Scientist: The target is a DUF1330 domain-containing protein from Campylobacterales, possibly just one domain of it, and the binder is a nanobody.

Target: MEKYTVVIEGTFNDNKMQSEEFAQYSKRSNANGEAHGGIVKNKFMIEGNLTQSNTPHFVILIEFPSKDAAKKAFSSEEYLSIIYLRDIIFKDVKILLPK

Starting design: QVQLVESGGGLVQAGGSLRLSCAVSGRTFSTDAYGWFRQAPGKEREFVATINAGSGRTLYADSVKGRFTISRDTAKNMVFLQMNSLKIEDTALYYCAVIFRFTDDPKYVDFFVDYWGQGTQVTVSS

How does the design sit?

Colleague: Every structure and binding outcome here is a prediction, with no measured affinity behind it. Numbering runs sequentially along each chain, without an antibody scheme.

The binder's CDR3 lies against the target's strand from Val40 to Met45, where binder Phe100, Phe111 and Phe112 pack and Arg101 makes hydrogen bonds. CDR3 also reaches the target's loop at Met17 and Gln18 and its helix at Asn30 and Glu34. Elsewhere, Phe29 in CDR1 rests on target Ile39, and framework Arg45 forms a salt bridge with target Glu20.

Scientist: What does the binder mutation Asp110 to Ala do in CDR3?

Colleague: That candidate is a better predicted binder and becomes the incumbent. Aspartate lies against target Met17 and Gln18, while alanine keeps only Met17. The framework gains contacts: binder Glu44 packs on Gln18, and binder Arg45 makes a backbone hydrogen bond with Gln18 and meets target Ala23. Removing a charge that has no salt-bridge partner may let the binder settle closer.

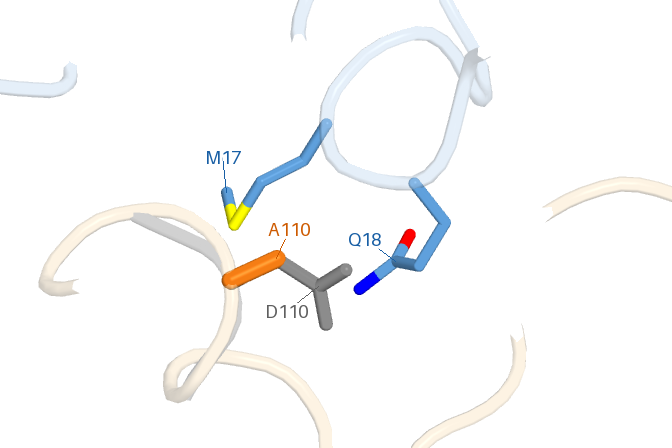
Asp110 to Ala beside target Met17 and Gln18, with the old side chain gray, the new one orange and target residues blue. Dashes in these pictures mark polar contacts in a single prediction; the text follows the consensus of the predictions, so the two can differ.

Scientist: And its neighbour, Phe111 to Met?

Colleague: It is a much poorer predicted binder. The ring sits among target Phe12, Met17, Lys43, Phe44, Met45, Phe58 and Ile60, a largely hydrophobic pocket. Methionine keeps the backbone hydrogen bond to Lys43 but stops packing against Lys43 and Phe44. A flexible chain probably fills this space less well than a flat ring.

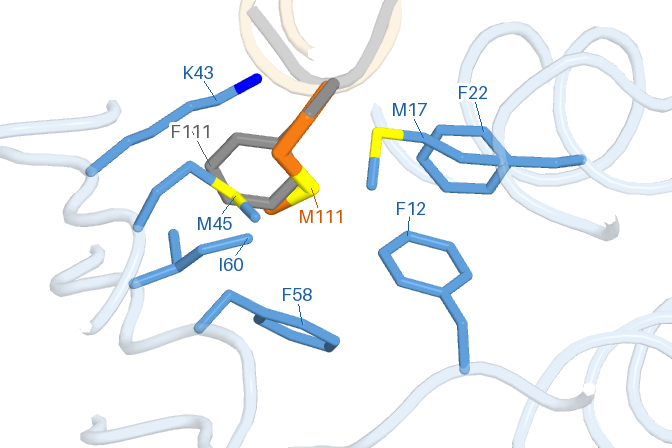
Phe111 to Met among target Phe12, Met17, Phe22, Lys43, Met45, Phe58 and Ile60.

Scientist: What about Phe100 to Tyr, Arg101 to Trp and Phe112 to Tyr together?

Colleague: This gives a much poorer predicted binder, and the pose changes. Tyr100 leaves target Val40 and Asn42 for Ala23 and Ser26. Trp101 trades arginine's hydrogen bonds for packing on target Phe12, Phe22, Lys43 and Met45, while Tyr112 moves to Met17 and Phe22. With so much rearranged, no single mutation can be blamed.

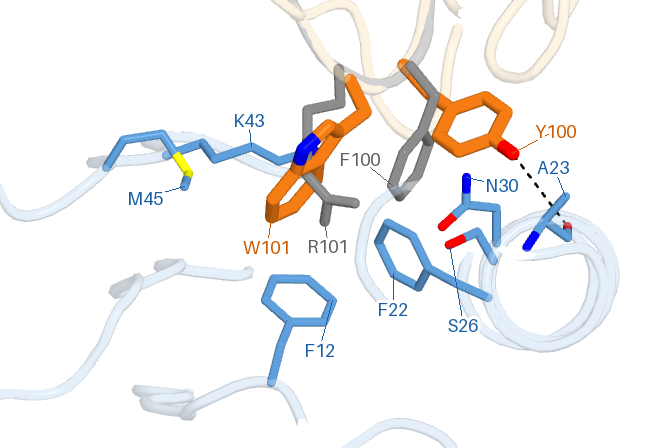
Phe100 to Tyr and Arg101 to Trp near target Phe12, Phe22, Ala23, Ser26 and Lys43, with the old binder laid onto the new pose.

Scientist: How does Phe100 to Tyr fare alone?

Colleague: It is a poorer predicted binder than the incumbent. Tyrosine keeps the packing on target Val40, Asn42 and Lys43 and adds a hydrogen bond to the Lys41 backbone, so the contacts don't explain the decline. Burying a hydroxyl may cost more than that bond returns.

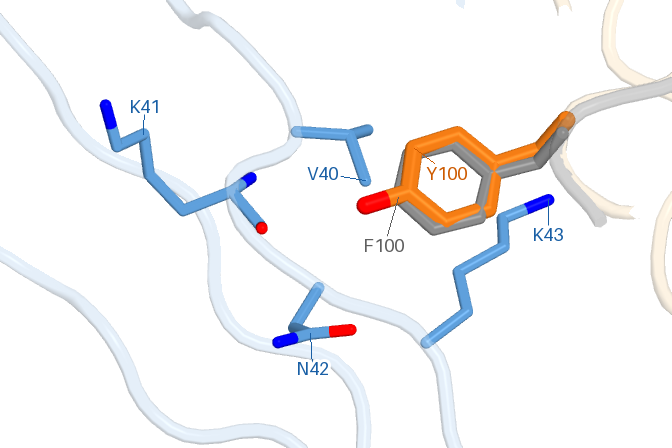
Phe100 to Tyr along target Val40, Lys41, Asn42 and Lys43.

Scientist: And the reverse swap elsewhere in CDR3, Tyr108 to Phe?

Colleague: The candidate is about as good a predicted binder, and the incumbent keeps Tyr108. Either ring lies against target Met17 and Met45, which suggests that the hydroxyl contributes little.

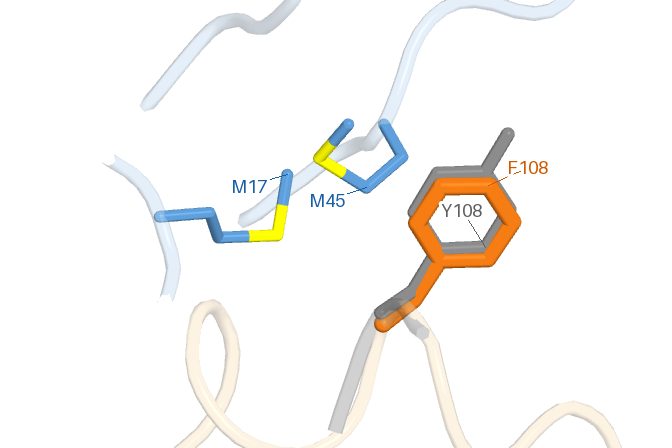
Tyr108 to Phe beside target Met17 and Met45.

Scientist: Suppose we take Arg101 to Lys, Phe112 to Gln and Tyr115 to Ala?

Colleague: The result is a poorer predicted binder. Lysine keeps the charge but loses arginine's hydrogen bonds to target Asn42 and the Lys43 backbone. Gln112 only grazes Lys43, where phenylalanine covers Lys43 and Met45. Ala115 gives up the packing and hydrogen bond with target Glu34. Any of these losses could contribute.

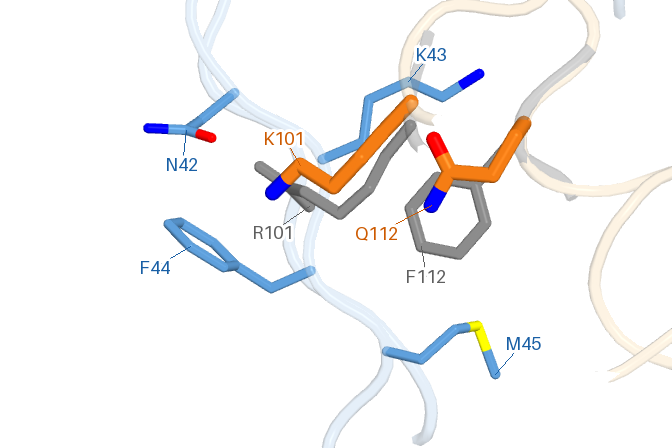
Arg101 to Lys and Phe112 to Gln near target Asn42, Lys43, Phe44 and Met45.

Scientist: What happens with Phe112 to Trp and Tyr115 to Trp?

Colleague: Together they make a better predicted binder, and both carry forward. Trp112 adds target Phe44 to its packing on Lys43 and Met45. Trp115 gives up the hydrogen bond to Glu34 but spreads over the target helix at Asn30, Ala31 and Glu34. The backbones of binder Gln1 and Trp116 gain hydrogen bonds to target Glu34 and Lys27 respectively, while binder Arg45 loses its bond to Gln18. Broader coverage plausibly helps, though neither ring can take sole credit.

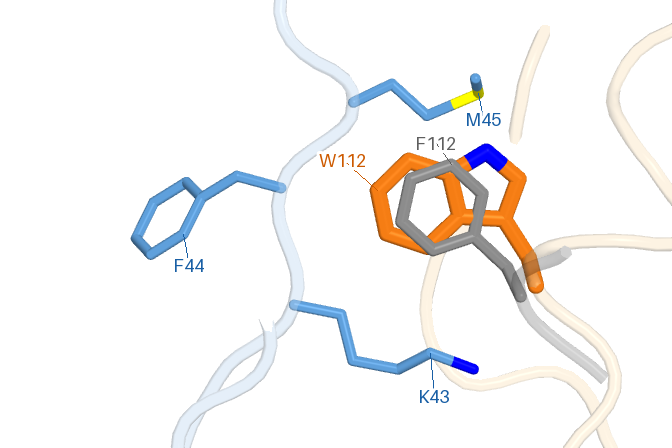
Phe112 to Trp against target Lys43, Phe44 and Met45.

Scientist: How about Phe29 to Tyr in CDR1, with Pro106 to Asn in CDR3?

Colleague: That is a much poorer predicted binder, with no reliable placement on the target. In the incumbent, Phe29 rests on target Ile39 and Pro106 just brushes Gln18. The hydroxyl might suit that hydrophobic contact badly, or losing proline might loosen the loop; the pair can't separate these ideas.

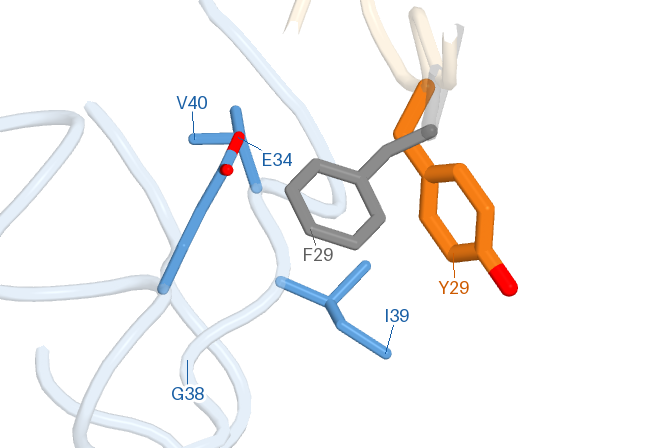
Phe29 to Tyr near target Glu34, Gly38, Ile39 and Val40.

Scientist: And Phe111 to Gly?

Colleague: A much poorer predicted binder results, and its pose is uncertain. Glycine removes the whole side chain from the pocket around target Phe12, Met45 and Phe58, and makes the backbone more flexible. Alongside the methionine result, this suggests that the ring anchors CDR3.

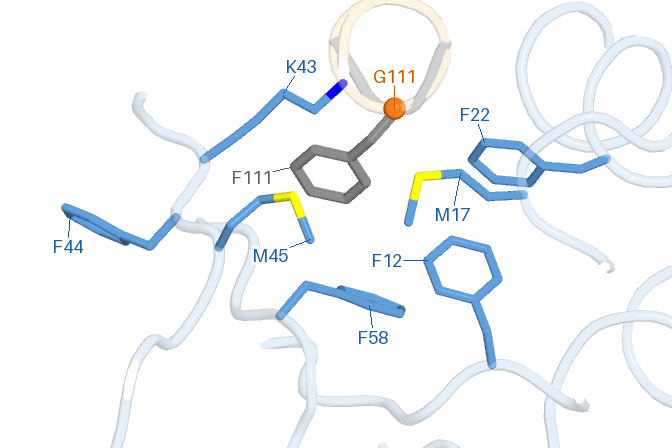
Phe111 to Gly near target Phe12, Met17, Met45 and Phe58, with the variant laid onto the earlier design's pose.

Scientist: What of Arg101 to Thr, Trp112 to Asp and Trp115 to Arg?

Colleague: The combination is a much poorer predicted binder and has no dependable pose. Threonine is probably too short for arginine's bonds to target Asn42 and Lys43. Asp112 and Arg115 might look like partners for target Lys43 and Glu34, but they replace broad rings that cover the strand and helix. Their separate effects are unknown.

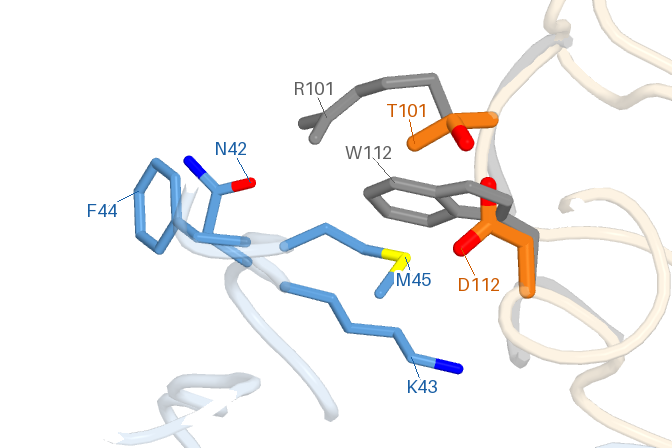
Arg101 to Thr and Trp112 to Asp near target Asn42 to Met45, with the variant laid onto the earlier design's pose.

Scientist: Then Arg27 to Glu in CDR1, with Lys107 to Tyr and Trp112 to Tyr?

Colleague: This candidate is a better predicted binder and takes over as incumbent. Binder position 27 has no lasting target contact either way. Where Lys107 only skims target Met17 and Gln18, tyrosine packs on Met17 and its backbone bonds to Gln18. Tyr112 loses target Phe44 but keeps Lys43 and Met45, adding a hydrogen bond to the Met45 backbone. Binder Phe100 picks up target Lys41, while the Gln1 bond to Glu34 and the Ala110 contact with Met17 disappear. The tyrosines offer plausible explanations, but the gain belongs to the set.

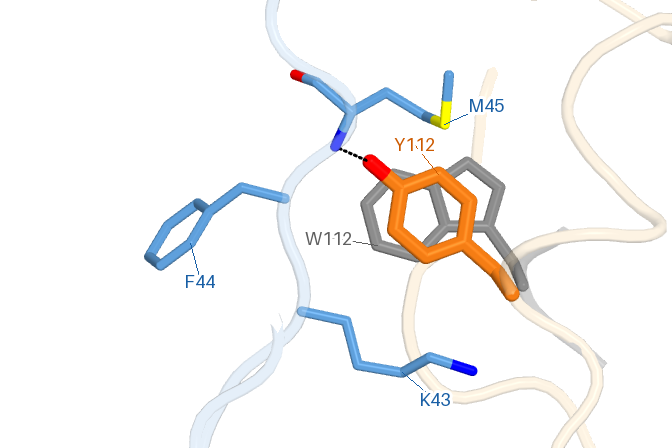
Trp112 to Tyr beside target Lys43, Phe44 and Met45.

Scientist: What comes of Arg101 to Gly, Tyr107 to Glu and Phe111 to Leu?

Colleague: They give a much poorer predicted binder that can't be placed with confidence. Glycine lacks the side chain to reach target Asn42 and Lys43, glutamate replaces the ring on Met17 with a charge, and leucine offers the Phe12 pocket a smaller, branched shape. Which matters most is unresolved.

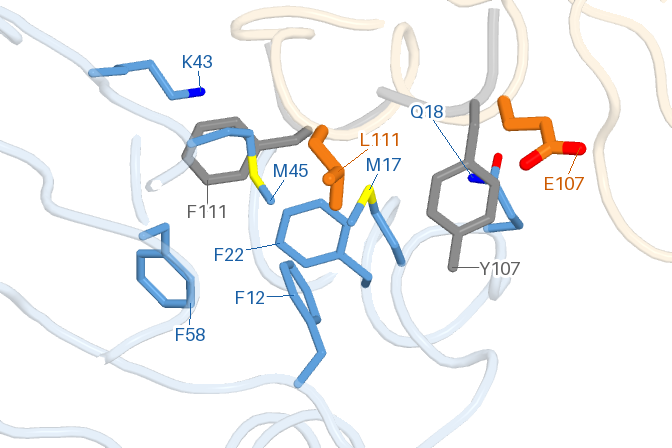
Phe111 to Leu and Tyr107 to Glu near target Phe12, Met17, Gln18 and Phe58, with the variant laid onto the earlier design's pose.

Scientist: And Val113 to Leu, also in CDR3?

Colleague: It is a much poorer predicted binder, with no settled pose. Valine makes only glancing contact with target Ser26 and Lys43, so the contacts don't account for this. Its compact shape may support the loop's conformation.

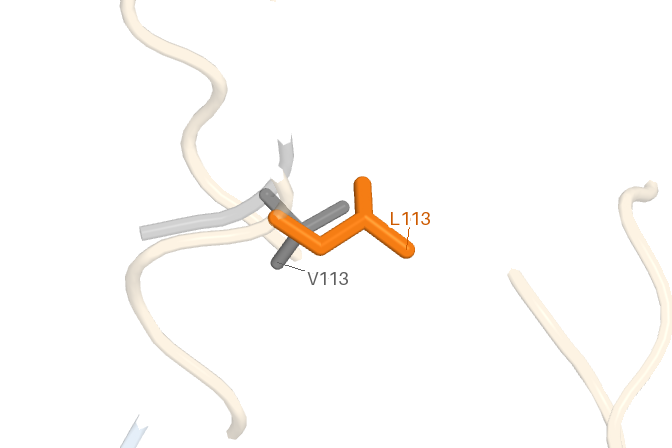
Val113 to Leu, with the variant laid onto the earlier design's pose and no target residue close enough to draw.

Scientist: How do Tyr107 to Met and Trp115 to Asn compare with the incumbent?

Colleague: They make a poorer predicted binder. Met107 keeps the backbone bond to target Gln18 but loses the packing on Met17. Asn115 hydrogen bonds to target Lys27 instead of covering Asn30, Ala31 and Glu34. Binder Gln1 gains target Ala31, but Phe29 loses Asn30 and Val40, and Phe100 loses Lys41. The new contacts apparently don't repay the lost packing.

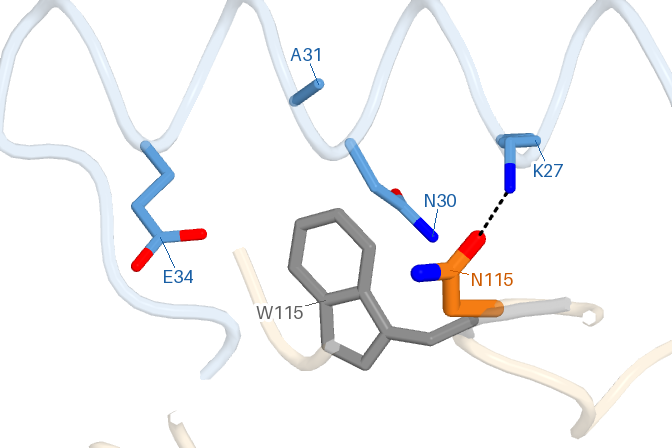
Trp115 to Asn by target Lys27, Asn30, Ala31 and Glu34.

Scientist: What does Tyr112 to Glu do by itself?

Colleague: That mutation leaves a much poorer predicted binder, without a trustworthy pose. Tyrosine lies across target Lys43 and Met45 and bonds to the Met45 backbone. Although lysine is positively charged, its long hydrocarbon stem and the nearby methionine seem to favor a ring over an acid.

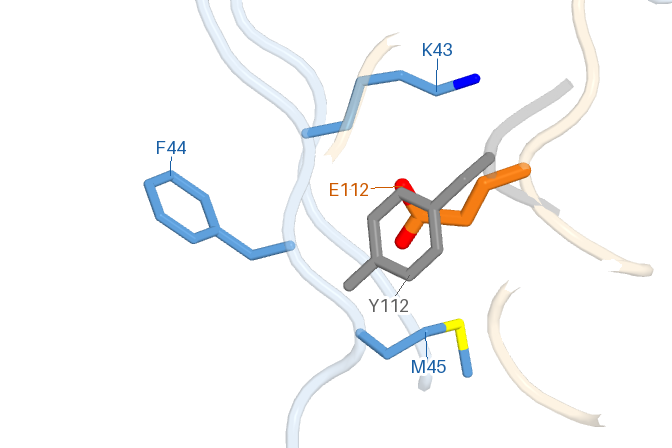
Tyr112 to Glu near target Lys43, Phe44 and Met45, with the variant laid onto the earlier design's pose.

Scientist: And Phe111 to Gly, Tyr112 to Trp and Val113 to Arg?

Colleague: Here we have a much poorer predicted binder whose placement is unresolved. Gly111 removes the ring from the target's pocket, Trp112 replaces the tyrosine on Lys43 and Met45, and Arg113 puts a long, charged chain in place of compact valine. Trp112 belongs to an earlier incumbent, whereas Gly111 is damaging alone and could be enough to explain this.

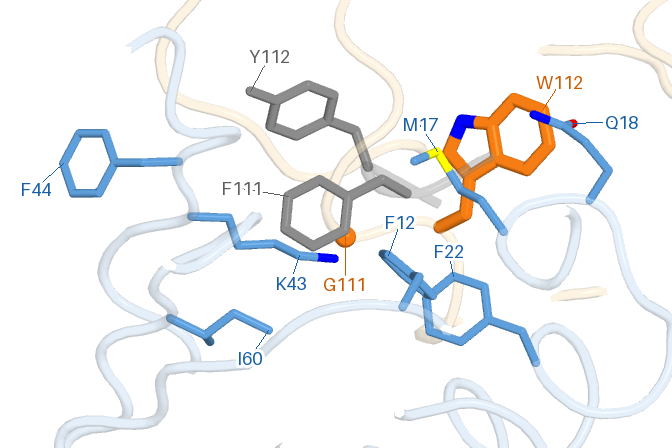
Phe111 to Gly and Tyr112 to Trp near target Phe12, Met17, Lys43 and Phe44, with the variant laid onto the earlier design's pose.

Scientist: What about Phe100 to Gln?

Colleague: It is a much poorer predicted binder. Phenylalanine lies along the target strand from Val40 to Lys43. Glutamine hydrogen bonds to the Val40 and Lys43 backbones but packs only on Lys43. CDR1 also loosens: binder Thr28 loses its bond to target Glu34, and Phe29 loses Asn30 and Val40. As with tyrosine, added hydrogen bonding seems no substitute for a plain nonpolar ring.

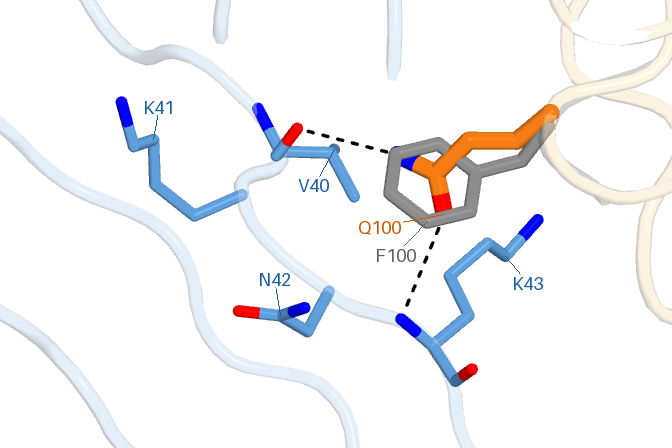
Phe100 to Gln along target Val40, Lys41, Asn42 and Lys43.

Scientist: And Phe100 to Leu, Tyr108 to Ile and Asp114 to Leu?

Colleague: This set is a much poorer predicted binder. Leu100 keeps target Asn42 and Lys43 but loses Val40 and Lys41, while Ile108 still meets Met17 and Met45. Leu114 retains the backbone bond to target Asn30 and touches Val40, but gives up the salt bridge with Lys43. The same CDR1 contacts disappear. The missing ring at 100 and the missing charge are both suspects.

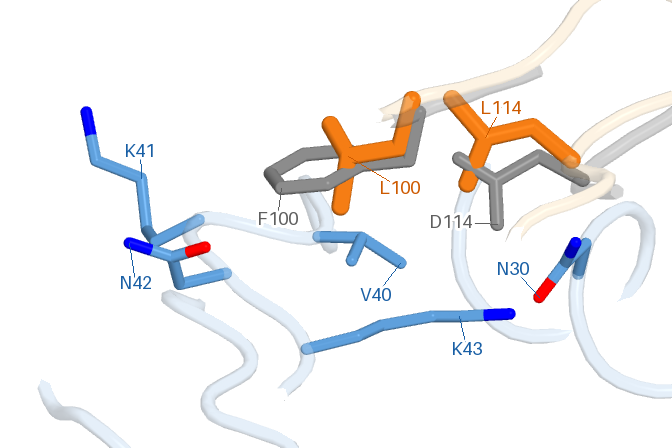
Phe100 to Leu and Asp114 to Leu near target Asn30 and Val40 to Lys43.

Scientist: Which design is best overall?

Colleague: The incumbent carrying Arg27 to Glu, Lys107 to Tyr, Asp110 to Ala, Phe112 to Tyr and Tyr115 to Trp. It is a much better predicted binder than the start, with a confidently modelled interface.

Final design: QVQLVESGGGLVQAGGSLRLSCAVSGETFSTDAYGWFRQAPGKEREFVATINAGSGRTLYADSVKGRFTISRDTAKNMVFLQMNSLKIEDTALYYCAVIFRFTDDPYYVAFYVDWWGQGTQVTVSS

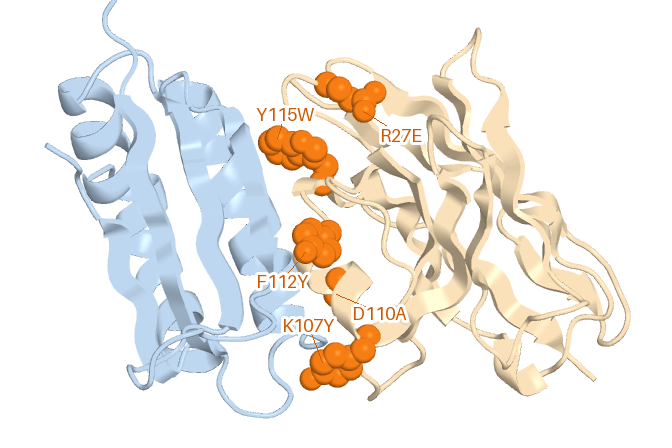
The whole final complex, with the target pale blue, the binder pale orange and side chains that differ from the start as orange spheres.

Scientist: So what does this target want from a binder?

Colleague: The predictions favor a CDR3 rich in aromatic rings. The clearest cases are phenylalanine at binder 111, in the pocket around target Phe12 and Phe58, and at 100, along target Val40 to Lys43. Position 112 suits a ring over target Lys43 and Met45, and 108 accepts tyrosine or phenylalanine. Small, neutral Ala110 is preferred to aspartate, and compact Val113 to leucine.

Tyr107 on target Met17 and Trp115 on the helix are favored too, though only as parts of combinations. Similarly qualified evidence supports keeping binder Arg101 for its hydrogen bonds, Asp114 for its salt bridge, and Phe29 and Pro106 as they are.

The predictions argue against removing the ring at 111, adding polarity at 100, putting an acid at 112, and generally trading broad packing for an extra hydrogen bond or a hoped-for charge pair.